# Reading mutations in a minibinder against a MafI family immunity protein

The target is a MafI family immunity protein from Streptomycetaceae.

Target sequence: MARPCSPPCREIVSMPAAYPSLTRALAEALVDVLWFIDGCEDEQMDPDDAVKVLEGVAYIVSNLSREQRDEFLDLLGTMAREEADPSRRAFLEEFPDDFGLVEDAV

Starting binder: QFHKVYELLKYYDRFGPKEKKRFKKRFNKIIELISLLKKNKSLSIKRRKKLKRAIKWRYKFLKRYVKRALKQ

Modelled complex:
């Protein structure tokens, strides 16, 4: 017996994207915001505020499941390989360690 | 692990007065946080991780500041 609810699945409402997936698009948006914050001068953003925001994101990211973490790592790797700007590419390459996606081997 | 912040002191004498003041303030804050991490044995694992990340970010900001100031 079918449920009386008829909401469309989110996938059905999705449009063809310029990005390979919604997850990729959201990851790129997150990186853009964090890149902006990471690059701010003291006159643009108080370092105490910048650290607070970056720590907040790192907390969320550190609570991802192993499967989610691996997916995000793959996305970050792809973005880094495609990044033309050396400084932004370095930010992407350092991102896993900086935001707690990489656990210590020991 | 936090040894790298002390290496930045070698550049201190190259700064002008304004840059020295800003560097000192930011450097001393990092040292304060490192001291809290070493001395406070009652910190939870989560709070210790948060403090370590804060120290890491502040070090990156200070290193970038030094690099920019030396280009002048």
């Amino acid at each position: 017996m079918a449920r009386p609810c008829s909401p469309p699945c989110r996938e059905i409402v999705s449009m063809p994207a310029a990005y390979p997936s919604l997850t990729r698009a959201l990851a790129e948006a997150l990186v853009d915001v964090l890149w902006f914050i990471d690059g701010c001068e003291d006159e643009q953003m108080d370092p105490d505020d910048a650290v607070k925001v970056l720590e907040g994101v790192a907390y969320i990211v550190s609570n991802l499941s192993r499967e989610q973490r691996d997916e995000f790592l793959d996305l970050l790797g792809t973005m880094a390989r495609e990044e033309a700007d050396p400084s932004r590419r370095a930010f992407l390459e350092e991102f896993p360690d900086d935001f707690g996606l990489v656990e210590d081997a020991v | 692990q936090f040894h790298k912040v002390y290496e930045l002191l070698k550049y201190y004498d190259r700064f002008g007065p304004k840059e020295k003041k800003r560097f000192k303030k930011r450097f001393n804050k990092i040292i304060e946080l490192i001291s809290l991490l070493k001395k406070n044995k009652s910190l939870s694992i989560k709070r210790r991780k948060k403090l370590k990340r804060a120290i890491k970010w502040r070090y990156k900001f200070l290193k970038r500041y030094v690099k920019r100031a030396l280009k002048q």

All structures and binding effects here are model predictions, and experiments might show something different.

## 1. R22H

What happens when histidine replaces R22 in the binder's second helix?

Prediction: The mutant ranks higher and becomes the current lead. Salt bridges to target D42 and E43 give way to a hydrogen bond with D42. Elsewhere, binder K56 gains a bridge to target D98, while binder K60 loses its bridges to E94 and D98. These contacts do not clearly explain the gain.

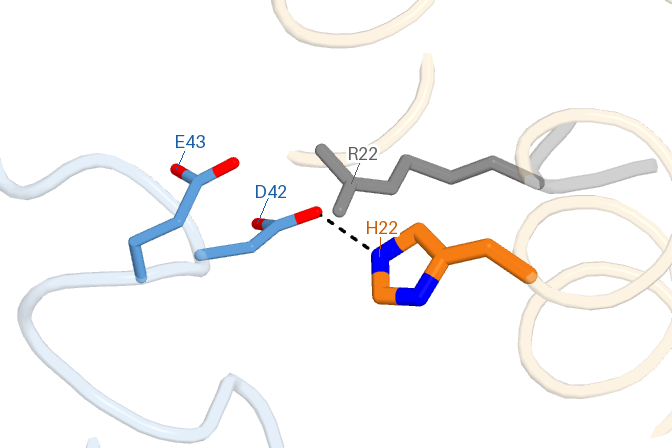
R22H beside target D42 and E43, with the old side chain gray, the new one orange and target residues blue. Each close-up shows one of several predicted models, with close polar atoms joined by dashes; a bond that most other predictions lack is treated as absent in the text.

## 2. Y65I

How does isoleucine compare with Y65 in the binder's third helix?

Prediction: Computed binding goes down. Both side chains only graze target D42, and binder K18 and R64 gain salt bridges to target E43 and D38, so the contacts leave the drop unexplained.

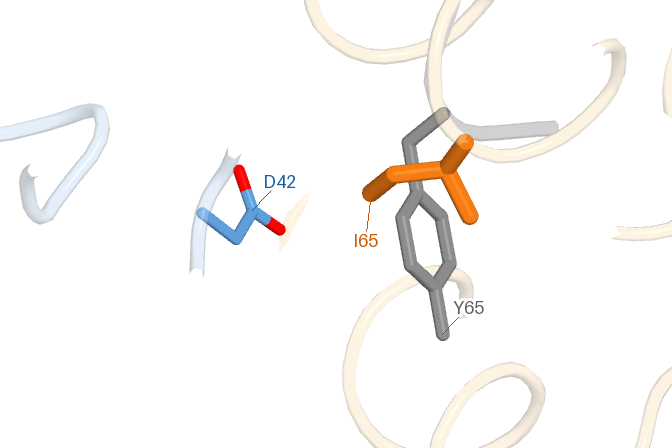
Y65I near target D42.

## 3. W57F

What if binder W57, in helix 3, becomes the smaller aromatic phenylalanine?

Prediction: Predicted affinity falls. Phenylalanine keeps tryptophan's contacts with target L54, E55 and F99 and adds V51 and D98, while binder H22 loses its hydrogen bond. The larger ring may fill this partly hydrophobic patch better, despite touching fewer residues.

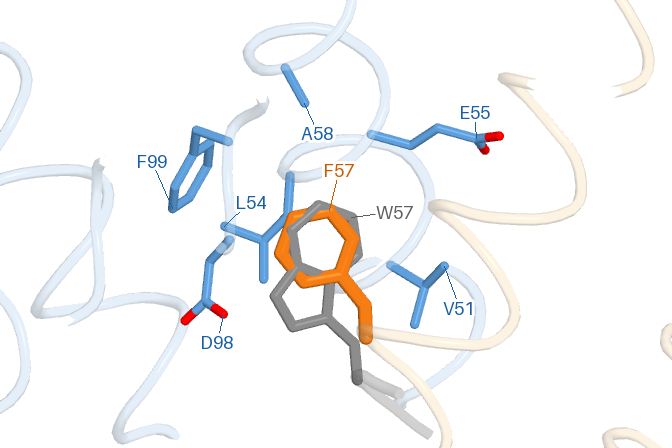
W57F among target V51, L54, E55, A58, D98 and F99.

## 4. F61V

One turn along, what does valine do in place of binder F61?

Prediction: The mutant ranks far lower. Phenylalanine rests against target D38, A50, V51 and L54, whereas the valine mutant cannot be placed reliably. Valine is probably too short to cover this mostly nonpolar surface.

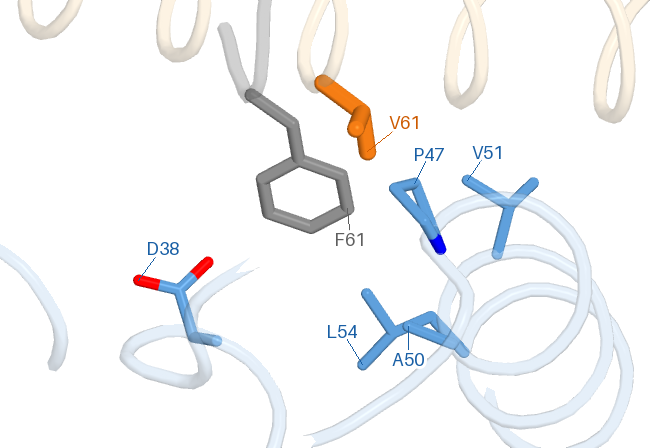
F61V with target D38, P47, A50, V51 and L54.

## 5. R64M

What follows when binder R64, late in helix 3, becomes methionine?

Prediction: Computed binding goes down sharply. Arginine donates hydrogen bonds to the backbone of target D38 and C40. Methionine's side chain cannot, which may be why no dependable bound arrangement emerges.

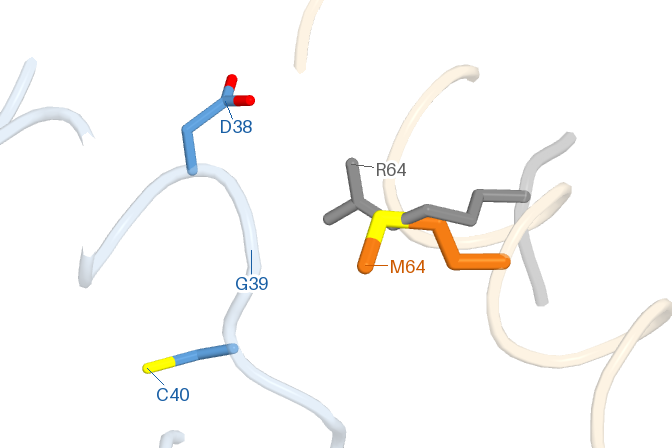
R64M beside target D38, G39 and C40.

## 6. R64K

How does lysine fare at the same position?

Prediction: This mutant ranks lower. A salt bridge to target D38 replaces the backbone hydrogen bonds, and binder W57 picks up target A58. Positive charge appears to substitute only partly for arginine's broad, hydrogen-bonding tip.

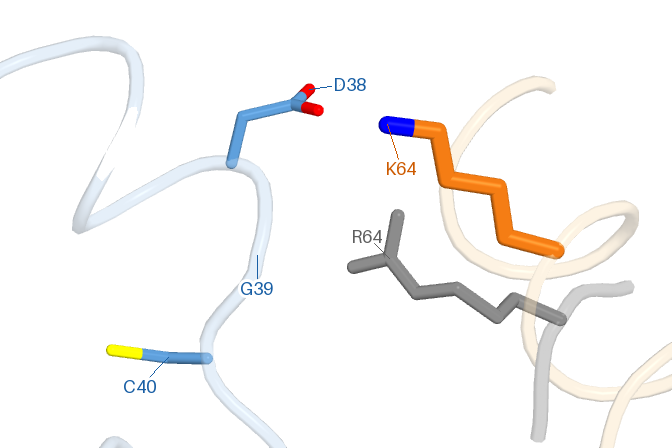
R64K beside target D38, G39 and C40.

## 7. K60T

What comes of shortening binder K60, in helix 3, to threonine?

Prediction: Predicted affinity falls. The salt bridge to target D38 gives way to contact with D98, and the binder shifts. Binder K25 reaches target D46 and P47, and H22 switches from target D42 to E43, but the binder's K56 and F61 lose target D98 and D38, respectively. Lysine may help hold the helix in register.

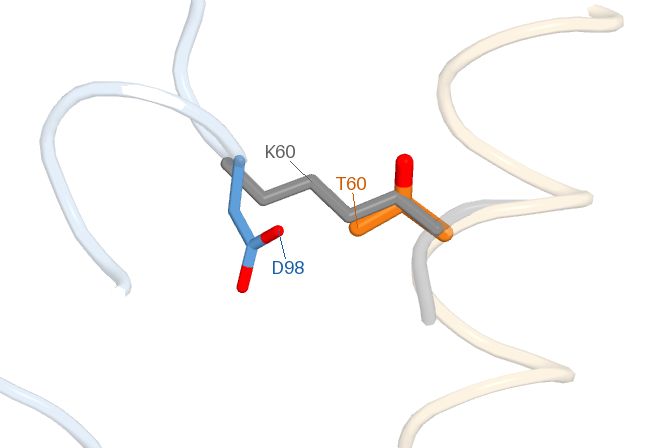
K60T near target D98, with the old binder laid onto the new pose.

## 8. H22N

Back in helix 2, what if binder H22 becomes asparagine?

Prediction: Computed binding is essentially unchanged, and the current lead keeps histidine. Both residues hydrogen-bond to target D42, suggesting that a compact polar side chain is enough.

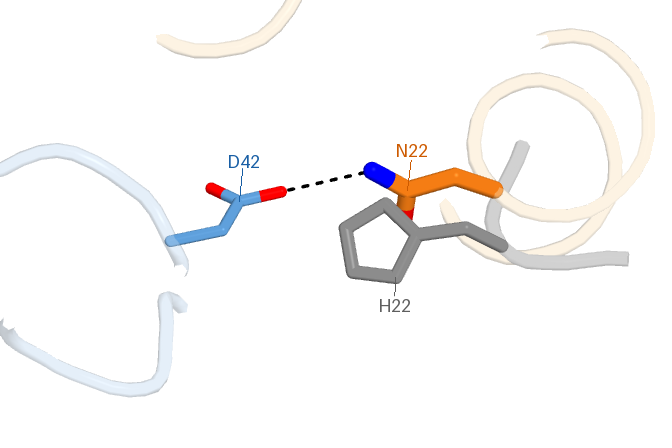
H22N beside target D42.

## 9. W57G

What is the effect of glycine in place of binder W57?

Prediction: Predicted affinity falls steeply. The ring that lay against target L54, E55 and F99 is gone, and the binder's placement becomes uncertain. Glycine probably leaves a gap and may also loosen helix 3.

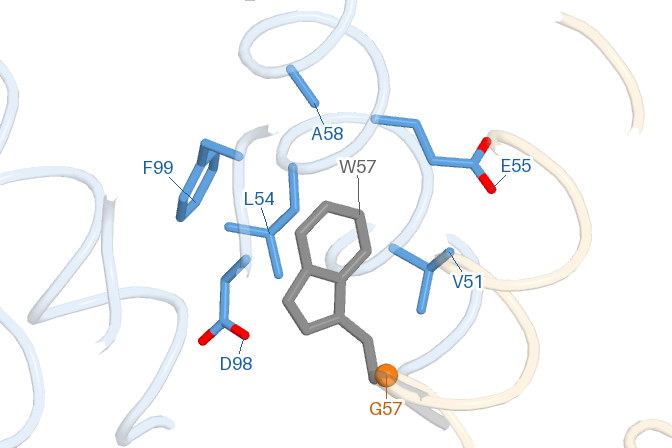
W57G laid onto the earlier pose, with target V51, L54, E55, A58, D98 and F99.

## 10. R26W

How does the binder respond to tryptophan at R26 in helix 2?

Prediction: It ranks lower. Arginine bridges to target D42 and touches P47; tryptophan meets P47, D48 and V51, hydrogen-bonding to D48. Binder R58 trades target D48 for E55, and the binder's K25 and Y65 gain contacts while H22 and F61 lose some. The bulky ring may cost its neighbors more than it contributes.

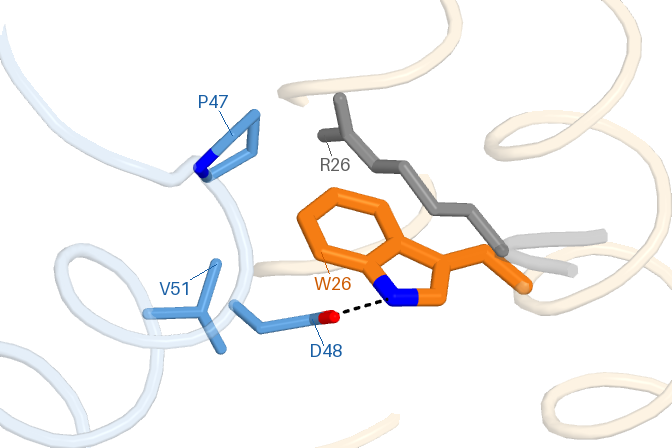
R26W with target P47, D48 and V51, the old binder laid onto the new pose.

## 11. A54H

What happens if binder A54, in helix 3, grows into histidine?

Prediction: Computed binding goes far down. Alanine only brushes target V51 and E55, and with histidine no convincing complex is found. There is probably too little room for a ring.

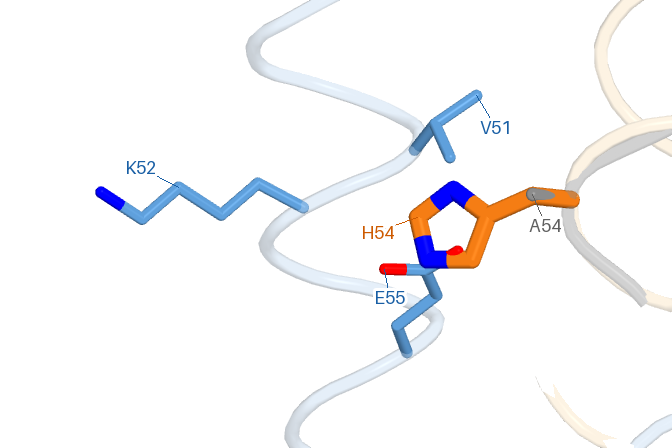
A54H laid onto the earlier pose, with target V51, K52 and E55.

## 12. K49N

Early in helix 3, what does asparagine do in place of binder K49?

Prediction: Predicted affinity rises, and K49N joins R22H in the current lead. Both side chains lie against target E103, but a hydrogen bond replaces the salt bridge. The shorter amide may hold this loop residue while sacrificing less flexibility.

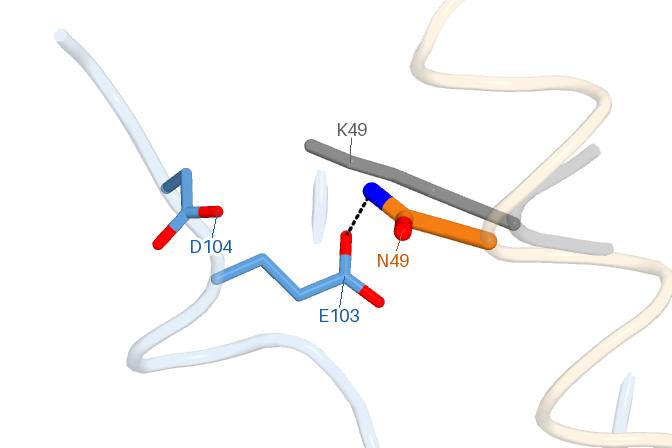
K49N beside target E103 and D104.

## 13. N49L

What if that new asparagine becomes leucine?

Prediction: The mutant ranks lower, so N49 stays. Leucine loses target E103 and finds no lasting partner, while binder W57 and F61 lose target V51 and A50, respectively. This position seems to need a polar group.

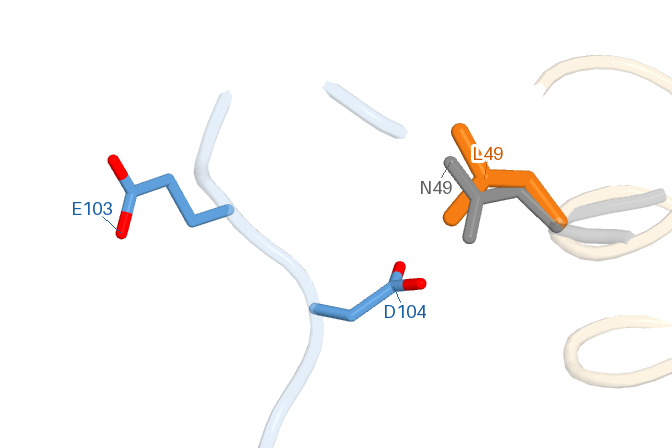
N49L beside target E103 and D104.

## 14. W57K

How does lysine compare with the binder's W57?

Prediction: Computed binding goes down heavily. Tryptophan covers target V51, L54, E55 and F99, while the lysine mutant has no trustworthy placement. Together with phenylalanine and glycine, this suggests that aromatic bulk matters more here than complementing nearby acids.

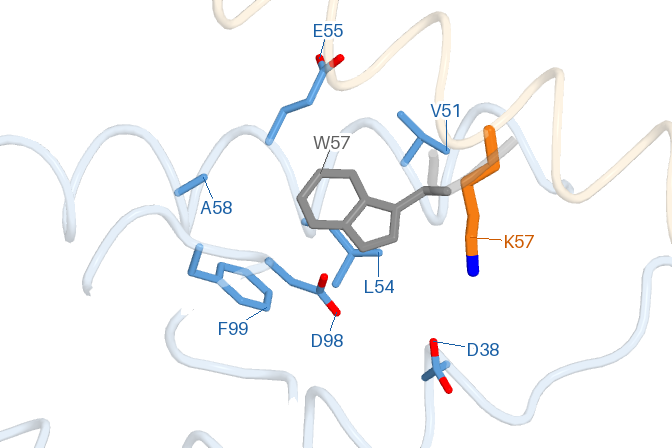
W57K among target D38, V51, L54, E55, A58, D98 and F99.

## 15. K50Y

What results from tyrosine at binder K50, in helix 3?

Prediction: Predicted affinity falls. Either residue leans on target E55, but binder W57 loses target V51. Removing a positive charge beside glutamate may also contribute.

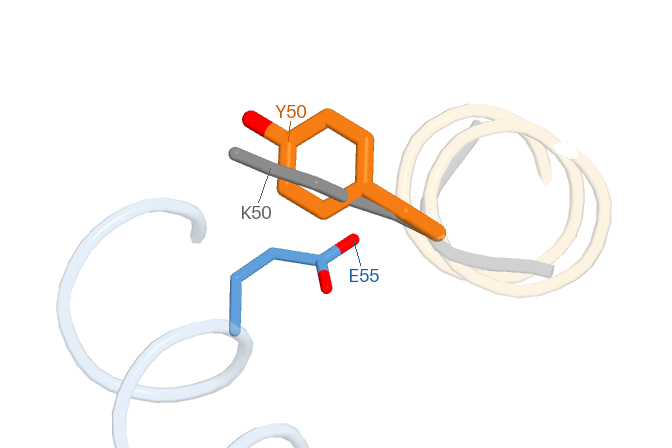
K50Y beside target E55.

## 16. K56H

What does histidine change at binder K56, midway along helix 3?

Prediction: The mutant ranks much lower. Salt bridges to target D97 and D98 shrink to a hydrogen bond with D98. Binder W57 and K60 leave target E55 and D38 for D98, with K60 also bridging to E94, and binder K46 loses target N63. A long, charged side chain probably anchors the helix at this acidic pair.

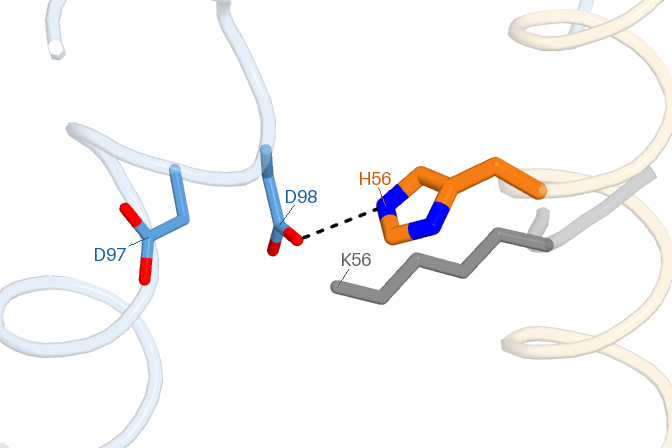
K56H beside target D97 and D98.

## 17. R53H

And what does histidine do one turn earlier, at binder R53?

Prediction: Predicted affinity falls a long way. Arginine bridges target E55 and E103 and lies across A58; the mutant yields no reliable complex. Histidine likely lacks the reach and charge to link those acids.

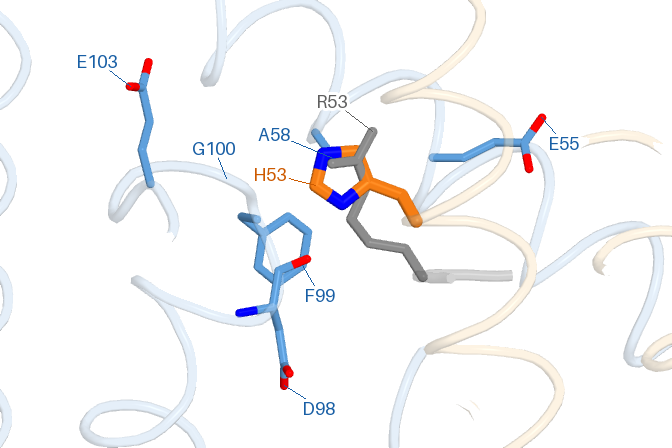
R53H among target E55, A58, D98, F99, G100 and E103.

## 18. R58Y

What happens when binder R58, in helix 3, becomes tyrosine?

Prediction: Computed binding goes up, making this mutant the current lead. Tyrosine keeps contact with target D48 and V51, adds P47, and replaces the D48 salt bridge with a hydrogen bond. Binder R26 moves its bridging from target D42 to D46 and D48, while binder H22 settles against D42. The ring plausibly suits the nonpolar surface while freeing D48 to pair with R26.

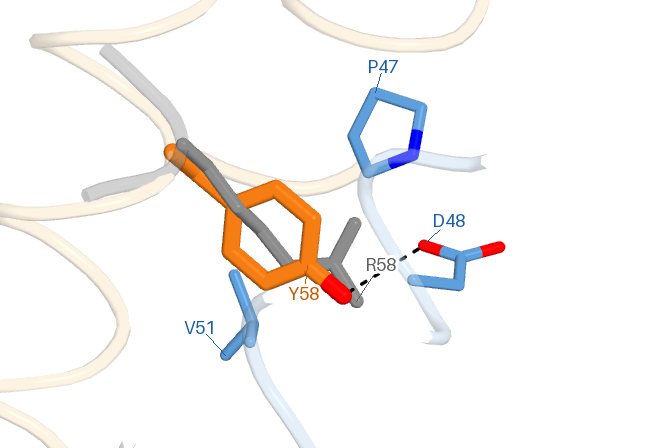
R58Y with target P47, D48 and V51.

## What this target wants

The best design carries R22H, K49N and R58Y. It ranks far higher than the start, and its interface is predicted with confidence.

Final binder: QFHKVYELLKYYDRFGPKEKKHFKKRFNKIIELISLLKKNKSLSIKRRNKLKRAIKWYYKFLKRYVKRALKQ

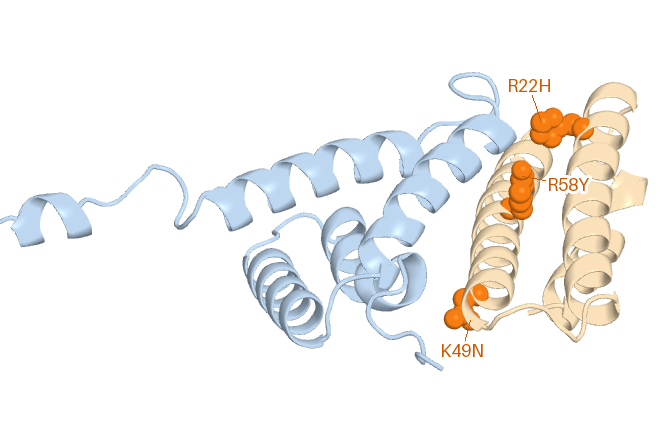
The final complex, with the target pale blue, the binder pale orange and side chains that differ from the start as orange spheres.

The predictions favor an aromatic core on binder helix 3, where W57, Y58 and F61 together cover target P47, A50, V51, L54 and F99. Beside them, position 54 appears best kept small.

Around that core, they favor long, positive binder side chains: R53 for target E55 and E103, K56 for the D97 region, K60 for D38, and R64 for the backbone of D38 and C40. From helix 2, binder R26 meets target D46 and D48. At binder positions 22 and 49, compact hydrogen-bonding residues are preferred, even though they face acids.

The predictions argue against shrinking the core aromatics, crowding position 54, making position 49 nonpolar, or replacing those charged anchors with shorter or neutral residues.